Interviewer: An isoleucine sits about one helical turn from a pair of arginines in our target, the HTH-type transcriptional repressor YtrA.

The target sequence is: MELPIRLSKSSREPIYHQIENQLKALIAGGQLPEGTPLPSIRALSKDLETSAITIRRAYQDLEYQGFIQTTQGKGTFVAQVEDSMKQQVKVSEVYQTIENAVETALSYDYTIEQIKEIFTEVIDSHRKGGS

The starting minibinder, 65 residues long, is: HYSRKTLKKIFERMADEEFGDADDDNFRSENADPNDPMTQFLWDVGAGLDQVEDAAYDALQAYLQ

Predicted starting complex, target first:
């Protein structure tokens, strides 16, 4: 199984946390339905070119939070996750995406007011010139 | 002193001894106590090795002396 995970080694976010967040998003978004088998730690480690202990840490956090569960001798699977938890993940993902966009704009010396104008224009374009 | 390639091999063996074989279909979350100093050491070094941090290689080298 190949997971659509994209890692940045230049990010200040630790690799284990990037993996954790992207798996949560896939689970909350339904791209990984409950009961879906996850790769072994070694397989994912090879796939992502990341140390096995980093994968273990991400899987441990996900299992602690209830997103995956491990059955001894059978492997690791996507858990049954409550809708309220899936919603919390989606909200957090939207906030993080917007925060990243704001940080990018600030790095190019945009002012807060310019950023507000950009968001307004983007939002308006998605409303499609009324009627 | 070990090469960085050799340090990574030793580190993977240390992690397998502490947490179990990574090729195992059994992820063993109960073996990773976040308050255990060895778990904290392996987690910190592993994160640093992933980011190619000199400090992580230095810490692992010092531990092995």
């Amino acid at each position: 199984m190949e997971l659509p995970i994209r890692l940045s080694k230049s990010s200040r976010e630790p690799i284990y946390h990037q993996i954790e967040n992207q798996l949560k998003a896939l689970i909350a978004g339904g791209q990984l339905p409950e009961g879906t088998p996850l790769p072994s730690i070694r397989a994912l480690s090879k796939d992502l070119e990341t140390s096995a202990i980093t994968i273990r840490r991400a899987y441990q956090d996900l299992e602690y939070q209830g997103f995956i569960q491990t059955t001894q001798g059978k492997g690791t699977f996507v858990a049954q996750v409550e809708d309220s938890m899936k919603q919390q993940v989606k909200v957090s993902e939207v906030y993080q995406t917007i925060e990243n966009a704001v940080e990018t704009a600030l790095s190019y010396d945009y002012t807060i007011e310019q950023i507000k104008e950009i968001f307004t224009e983007v939002i308006d374009s998605h409303r499609k010139g009324g009627s | 002193h070990y090469s960085r390639k050799t340090l990574k091999k030793i580190f993977e063996r240390m992690a397998d001894e502490e947490f179990g074989d990574a090729d195992d279909d059994n992820f063993r979350s109960e073996n990773a106590d976040p308050n255990d100093p060895m778990t904290q050491f392996l987690w910190d070094v592993g994160a640093g090795l992933d980011q190619v941090e000199d400090a992580a290689y230095d810490a692992l080298q010092a531990y092995l002396q």

Where does that leave us?

Designer: With a binder that has no reliable placement on the target. All the structures and outcomes here are computed predictions, untested by experiment.

Interviewer: What does Phe27→Pro do in the binder's loop?

Designer: Predicted binding is essentially unchanged. Proline removes an aromatic ring and restricts the backbone, but the binder still finds no definite position. The starting sequence remains the working design.

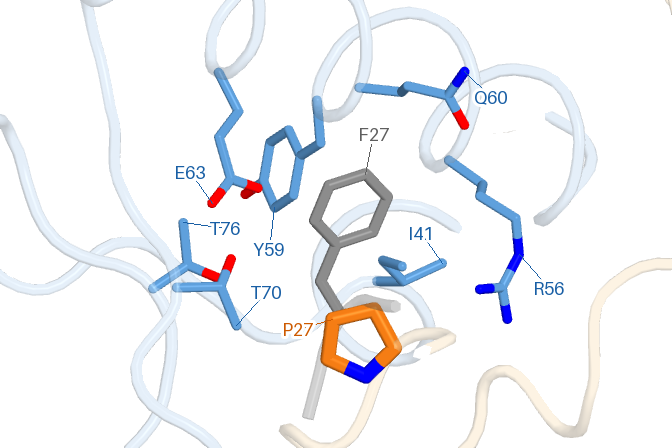
Phe27→Pro near target Ile41, Arg56 and Tyr59, with the old side chain gray, the new one orange and target residues blue. Throughout, dashed lines are the polar contacts of just the one model drawn; only those that persist from model to model count as bonds in the text.

Interviewer: And Asp21→Gln in the loop, with Leu42→Ile in the second helix?

Designer: The predicted effect is neutral. One replacement removes a negative charge and the other reshapes a hydrophobic side chain. The placement stays uncertain, and neither is kept.

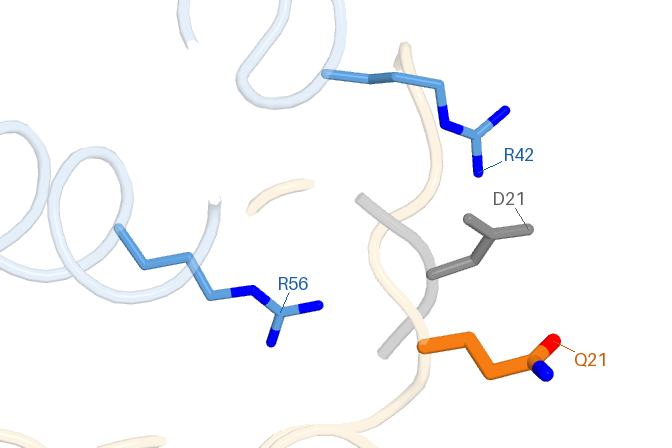
Asp21→Gln with target Arg42 and Arg56.

Interviewer: What about Arg28→Tyr in the loop and Gly46→Ala in the second helix?

Designer: Together they are predicted to strengthen binding, and this candidate becomes the working design. The binder now settles into place, with its Ala46 against target Ile53, while its Tyr28 has no consistent partner. Alanine adds a methyl group and favors a helix more than glycine does. Either property could help, but the credit cannot be divided between the replacements.

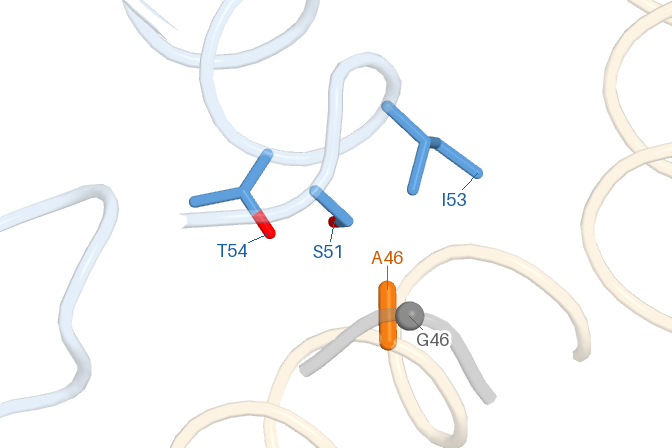
Gly46→Ala with target Ser51, Ile53 and Thr54.

Interviewer: How does Trp43→Tyr fare, on that same helix?

Designer: Predicted binding is stronger, so tyrosine is kept. Both rings lie against target Ile53 and Arg57, but tyrosine also hydrogen-bonds to target Gln60, which may explain the gain. Binder Ala47 now meets target Tyr16 as well, although binder Phe19 leaves Ile53 and the backbone of binder Gly20 loses its hydrogen bond to target Arg56.

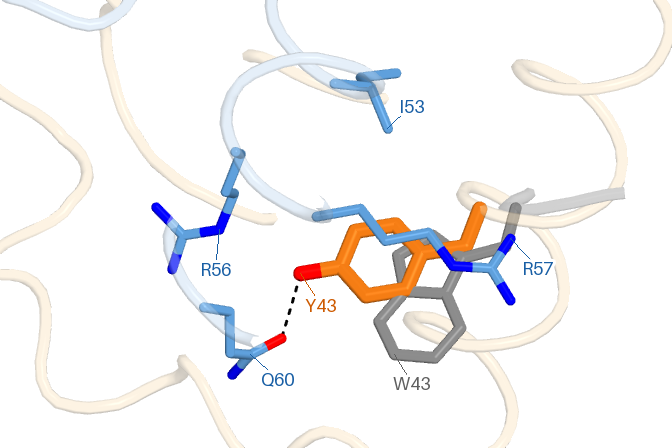
Trp43→Tyr with target Ile53, Arg57 and Gln60.

Interviewer: And Tyr43→His?

Designer: That is predicted to weaken binding sharply, and tyrosine stays. The binder no longer has a dependable placement. Histidine is smaller and more polar, so it probably cannot cover target Ile53 and Arg57 while also reaching Gln60.

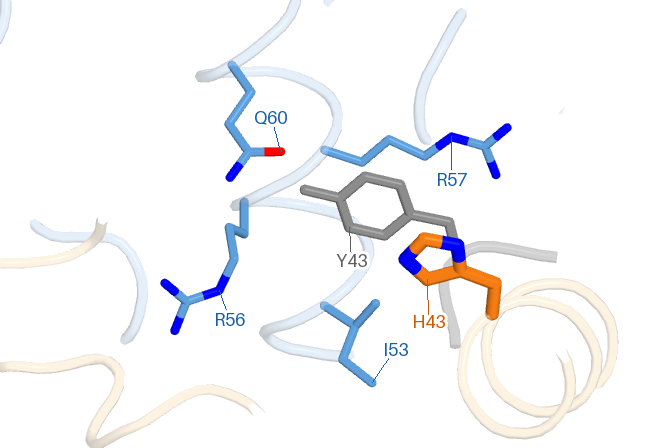
Tyr43→His with target Ile53, Arg57 and Gln60.

Interviewer: Back in the loop, what comes of Asn26→Ala?

Designer: Predicted binding hardly moves. The asparagine has no regular contact with the target, and alanine only grazes target Thr70 and Gln72, apparently too lightly to matter. The replacement is dropped.

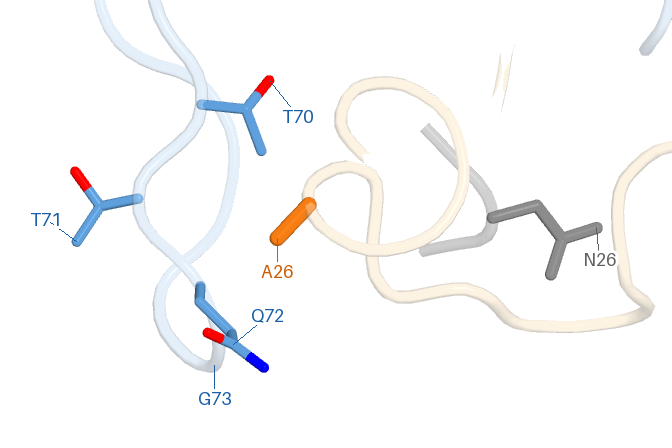
Asn26→Ala near target Thr70 and Gln72, with the old binder laid onto the new pose.

Interviewer: What about Tyr28→Trp, just along the loop?

Designer: It leaves predicted binding about the same, so Tyr28 stays. Here tyrosine rests on target Thr70 and Gln72. Tryptophan spreads across target Ile41, Arg56, Tyr59, Gln60, Glu63 and Thr70, and its backbone hydrogen-bonds to Arg56. The contacts don't explain why that broader footprint brings no benefit.

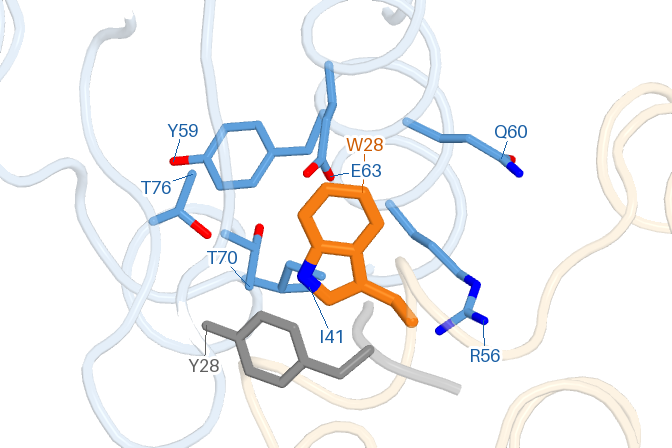
Tyr28→Trp near target Ile41, Arg56, Tyr59 and Gln60, with the old binder laid onto the new pose.

Interviewer: What does Ala15→Met do in the binder's first helix?

Designer: It is predicted to destabilize the complex and is not kept. Methionine touches target Ile53 as alanine does, but the binder's Phe11 loses its contact with that residue while its Phe19 gains one. The longer side chain may disturb how its neighbors fit around the isoleucine.

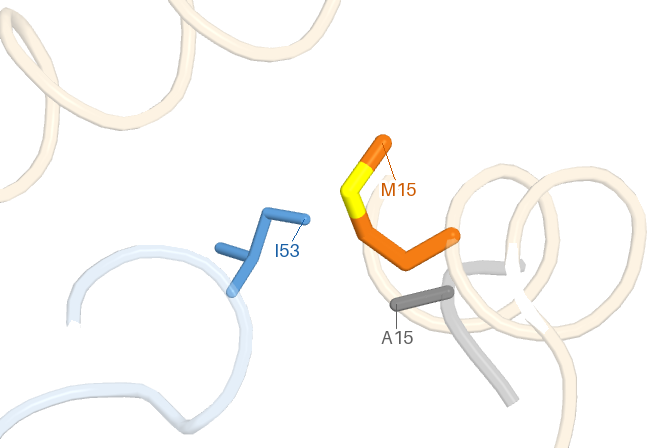
Ala15→Met with target Ile53.

Interviewer: And Gln40→Arg, in the second helix?

Designer: The predicted effect is positive, and Arg40 joins the working design. Neither side chain holds a steady contact with the target. Binder Tyr28 does gain contact with target Gln60, so the benefit may be indirect, but the contacts offer no clear cause.

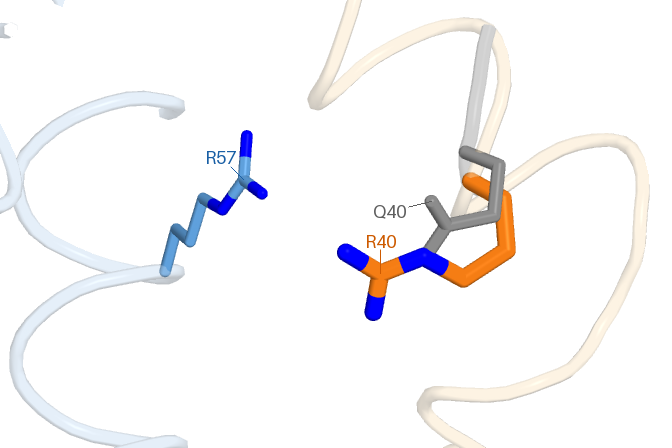
Gln40→Arg with target Arg57.

Interviewer: Suppose Phe11→Leu, in the first helix, comes with Tyr43→Lys?

Designer: Predicted binding is far weaker, and the pair is discarded. In the working design both rings touch target Ile53, and Tyr43 also engages target Arg57 and Gln60. This candidate has no trustworthy placement. Trading a ring for a positive charge beside Arg57 is a plausible cause, though the pair alone cannot establish that.

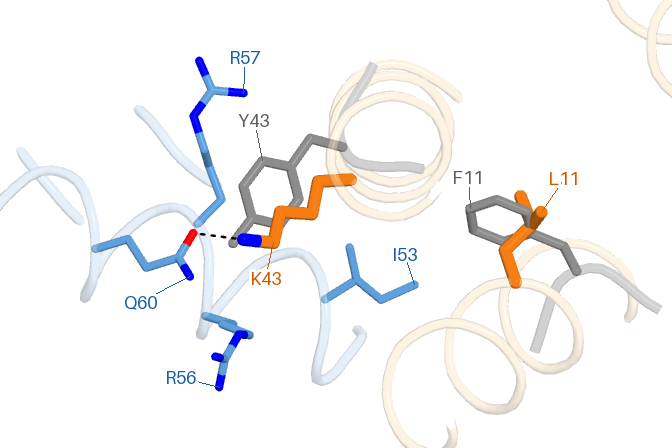
Tyr43→Lys and Phe11→Leu with target Ile53, Arg57 and Gln60.

Interviewer: How about two loop replacements, Asn26→Ser and Tyr28→Arg?

Designer: They are predicted to weaken binding, so neither carries forward. Serine loses the asparagine's faint contact with target Thr70 and Thr76. Tyrosine by now lies against target Ile41, Tyr59 and Gln60, whereas arginine merely brushes Thr70. Binder Phe27 moves from target Gln72 to Ile41 and Arg56, and the backbone of binder Ala32 hydrogen-bonds to Gln60, but this seemingly fails to compensate.

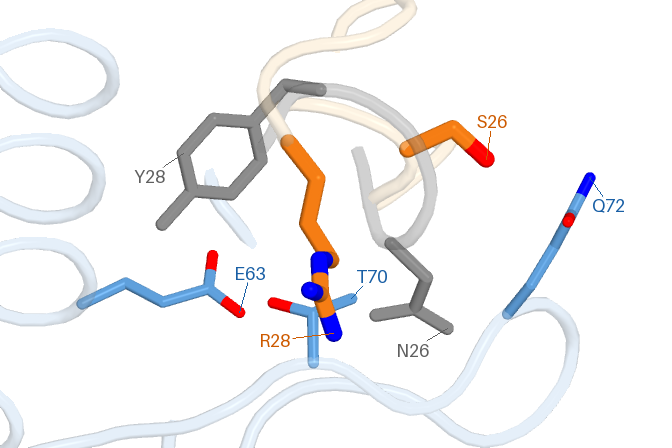
Tyr28→Arg and Asn26→Ser near target Glu63, Thr70 and Gln72, with the old binder laid onto the new pose.

Interviewer: What happens with Ala15→Gly?

Designer: The predicted effect is strongly negative, and alanine stays. Without the methyl group, the residue scarcely reaches target Ile53. Binder Phe27 loses target Gln72, and binder Gln51 loses its hydrogen bond to the backbone of target Ser11, though binder Ala32 gains one to target Gln60. Lost packing or a looser helix may be costly in this particular sequence.

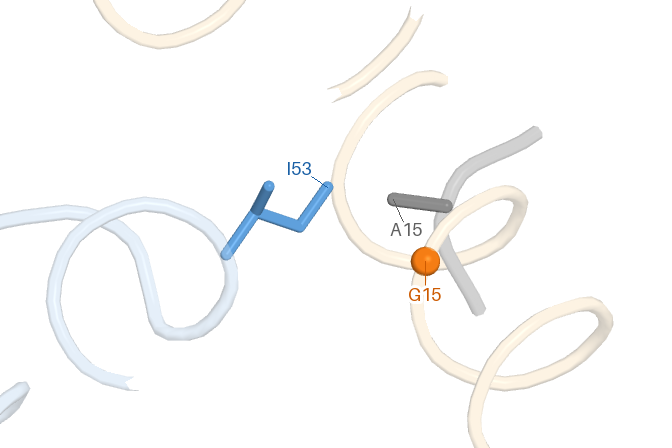
Ala15→Gly with target Ile53.

Interviewer: And the reversal Tyr43→Trp?

Designer: It is predicted to destabilize the complex greatly and is set aside. Tryptophan still leans on target Arg57, but loses target Ile53 and the hydrogen bonds to Arg57 and Gln60. The binder shifts, perhaps to accommodate the larger ring. Its Asp21 loses a salt bridge to target Arg42, and its Tyr28 trades target Tyr59 for Gln72. New hydrogen bonds to target Arg56 and Lys9 apparently cannot offset this.

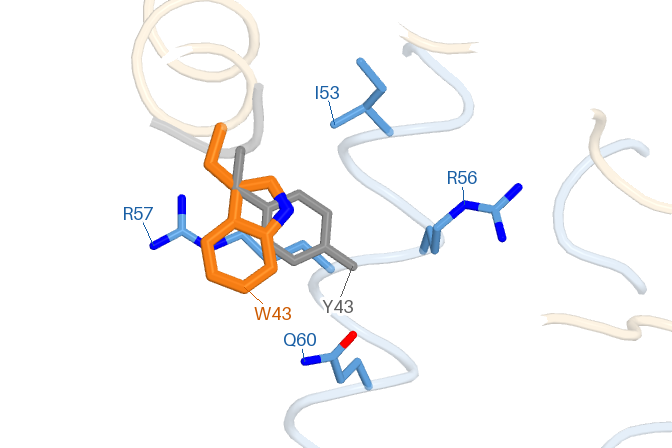
Tyr43→Trp with target Ile53, Arg57 and Gln60.

Interviewer: What if Phe11→Leu is paired with Val52→Glu, in a loop after the second helix?

Designer: This candidate is predicted to stabilize the complex, and both replacements enter the working design. Leucine keeps the hydrophobic contact with target Ile53, while binder position 52 has no lasting partner before or after. Binder Phe27 moves from target Gln72 onto Ile41 and Arg56. Neither replacement can claim the gain alone, but leucine's acceptance here points to lysine as the trouble in the earlier pair.

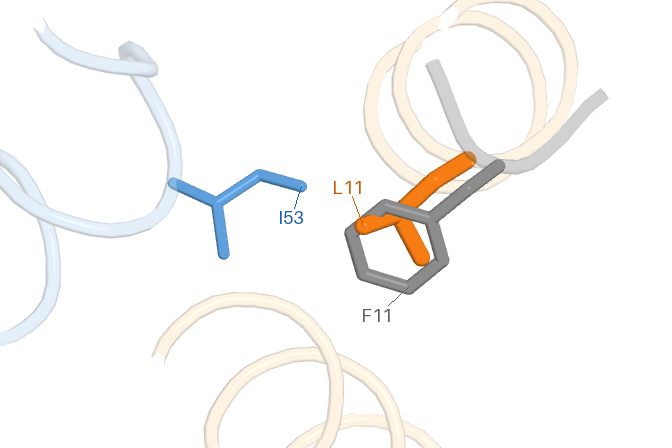
Phe11→Leu with target Ile53.

Interviewer: How does Ala15→Gly fare in this working design?

Designer: This time predicted binding is about level, and alanine is retained. Glycine again only skims target Ile53, and binder Asp44 loses its salt bridge to target Arg57. However, binder Glu12 now touches target Ser51 and hydrogen-bonds to the backbone of target Ala52, which may compensate. The cost of a replacement can depend on the sequence around it.

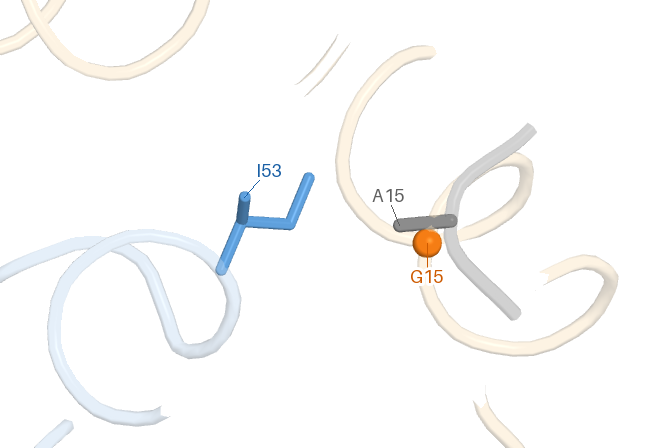
Ala15→Gly beside target Ile53.

Interviewer: What about Tyr43→Asp together with Ala46→Phe?

Designer: Predicted binding is much weaker, and neither is adopted. Both original residues sit against target Ile53, and with them replaced the binder's position becomes uncertain. Aspartate removes the aromatic surface, while phenylalanine may crowd a space suited to a methyl group. Either or both could be responsible.

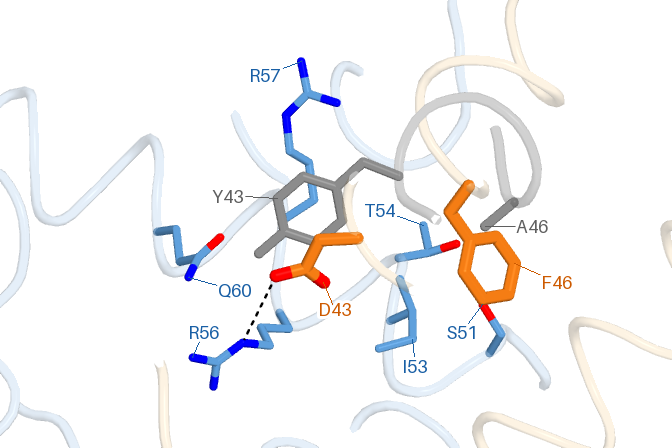
Tyr43→Asp and Ala46→Phe with target Ile53, Thr54, Arg57 and Gln60.

Interviewer: And Tyr43→Trp, now that the binder carries Leu11 and Glu52?

Designer: The predicted effect is negative, though less severe than before, so tyrosine remains. Tryptophan again keeps only the packing against target Arg57, giving up Ile53, Gln60 and the hydrogen bonds. Binder Gln51 picks up target Lys9, but binder Asp44 loses its salt bridge to Arg57. Tyrosine's hydroxyl-tipped ring seems better matched to this partly polar patch.

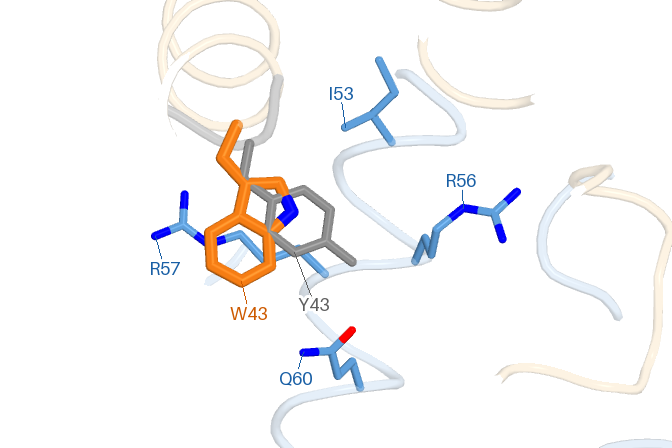
Tyr43→Trp among target Ile53, Arg56, Arg57 and Gln60.

Interviewer: What does Asp50→Ile do, further along the second helix?

Designer: It is predicted to weaken binding severely, so aspartate stays. Aspartate fits against target Ile15 and Thr54 and hydrogen-bonds to the threonine. With isoleucine, the binder cannot be placed with confidence. That side chain cannot form a hydrogen bond, which suggests this spot needs a polar partner despite the nearby Ile15.

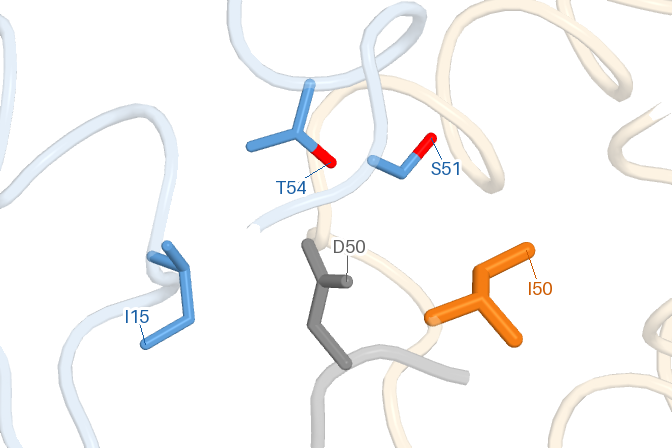
Asp50→Ile near target Ile15, Ser51 and Thr54, with the variant laid onto the earlier design's pose.

Interviewer: And Glu18→His in the first helix, with Tyr28→Ala in the loop?

Designer: There is no appreciable change in predicted binding, and the working design stands. Neither position engages the target consistently, before or after. Binder Phe27 now covers target Ile41, where Tyr28 once lay, which may be why the tyrosine ring is dispensable here.

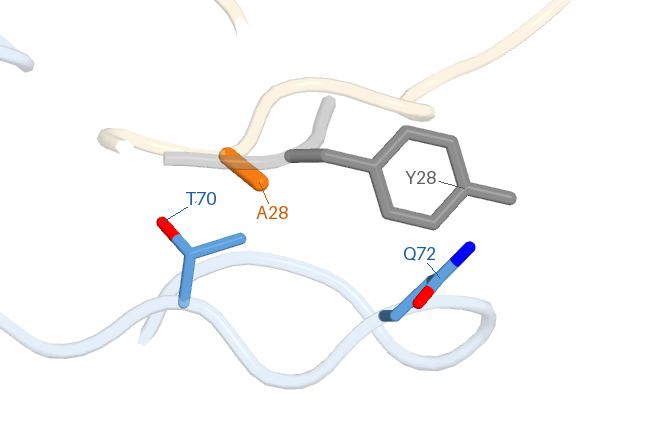
Tyr28→Ala with target Thr70 and Gln72.

Interviewer: Which design comes out best overall?

Designer: The one carrying Phe11→Leu, Arg28→Tyr, Gln40→Arg, Trp43→Tyr, Gly46→Ala and Val52→Glu. Its predicted binding is far stronger than at the start, and its interface is modelled with confidence.

Its sequence is: HYSRKTLKKILERMADEEFGDADDDNFYSENADPNDPMTRFLYDVAAGLDQEEDAAYDALQAYLQ

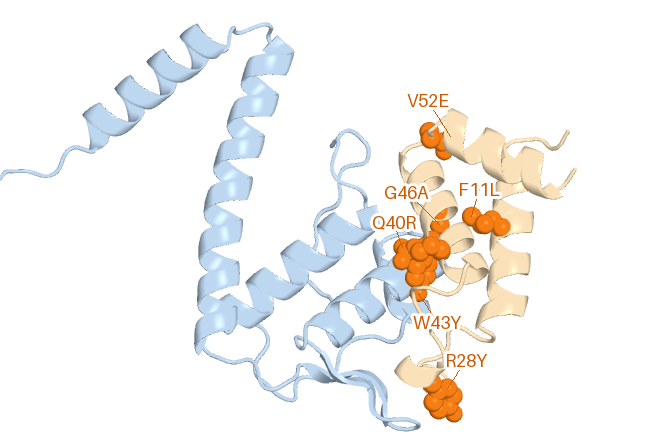
The whole final complex, with the target pale blue, the binder pale orange and side chains that differ from the start as orange spheres.

Interviewer: So what does this target want from a binder?

Designer: The predictions favor a close hydrophobic fit around target Ile53, supplied by binder Leu11, Ala15, Tyr43 and Ala46. Tyrosine is the best residue tried at position 43, probably because it combines packing on target Ile53 and Arg57 with a hydrogen bond to Gln60. Alanine is the safest choice at 15, where methionine does worse and glycine depends on context. It also suits 46, though that position never changes alone.

Around that core, the predictions favor a hydrogen-bonding side chain at binder position 50, here aspartate, facing target Thr54. The final model also has salt bridges from binder Asp23 and Asp44 to target Arg42 and Arg57 respectively, binder Phe27 against target Ile41, Arg56 and Thr70, and binder Ala47 against target Tyr16, although their individual worth is not established. Charge matching is no strict rule, since binder Arg40 is favored despite lying near target Arg57.

The predictions argue against histidine or tryptophan at binder position 43 and isoleucine at 50. With less certainty, because they come in pairs, they also discourage a charged residue at 43, a bulky one at 46 and arginine at 28.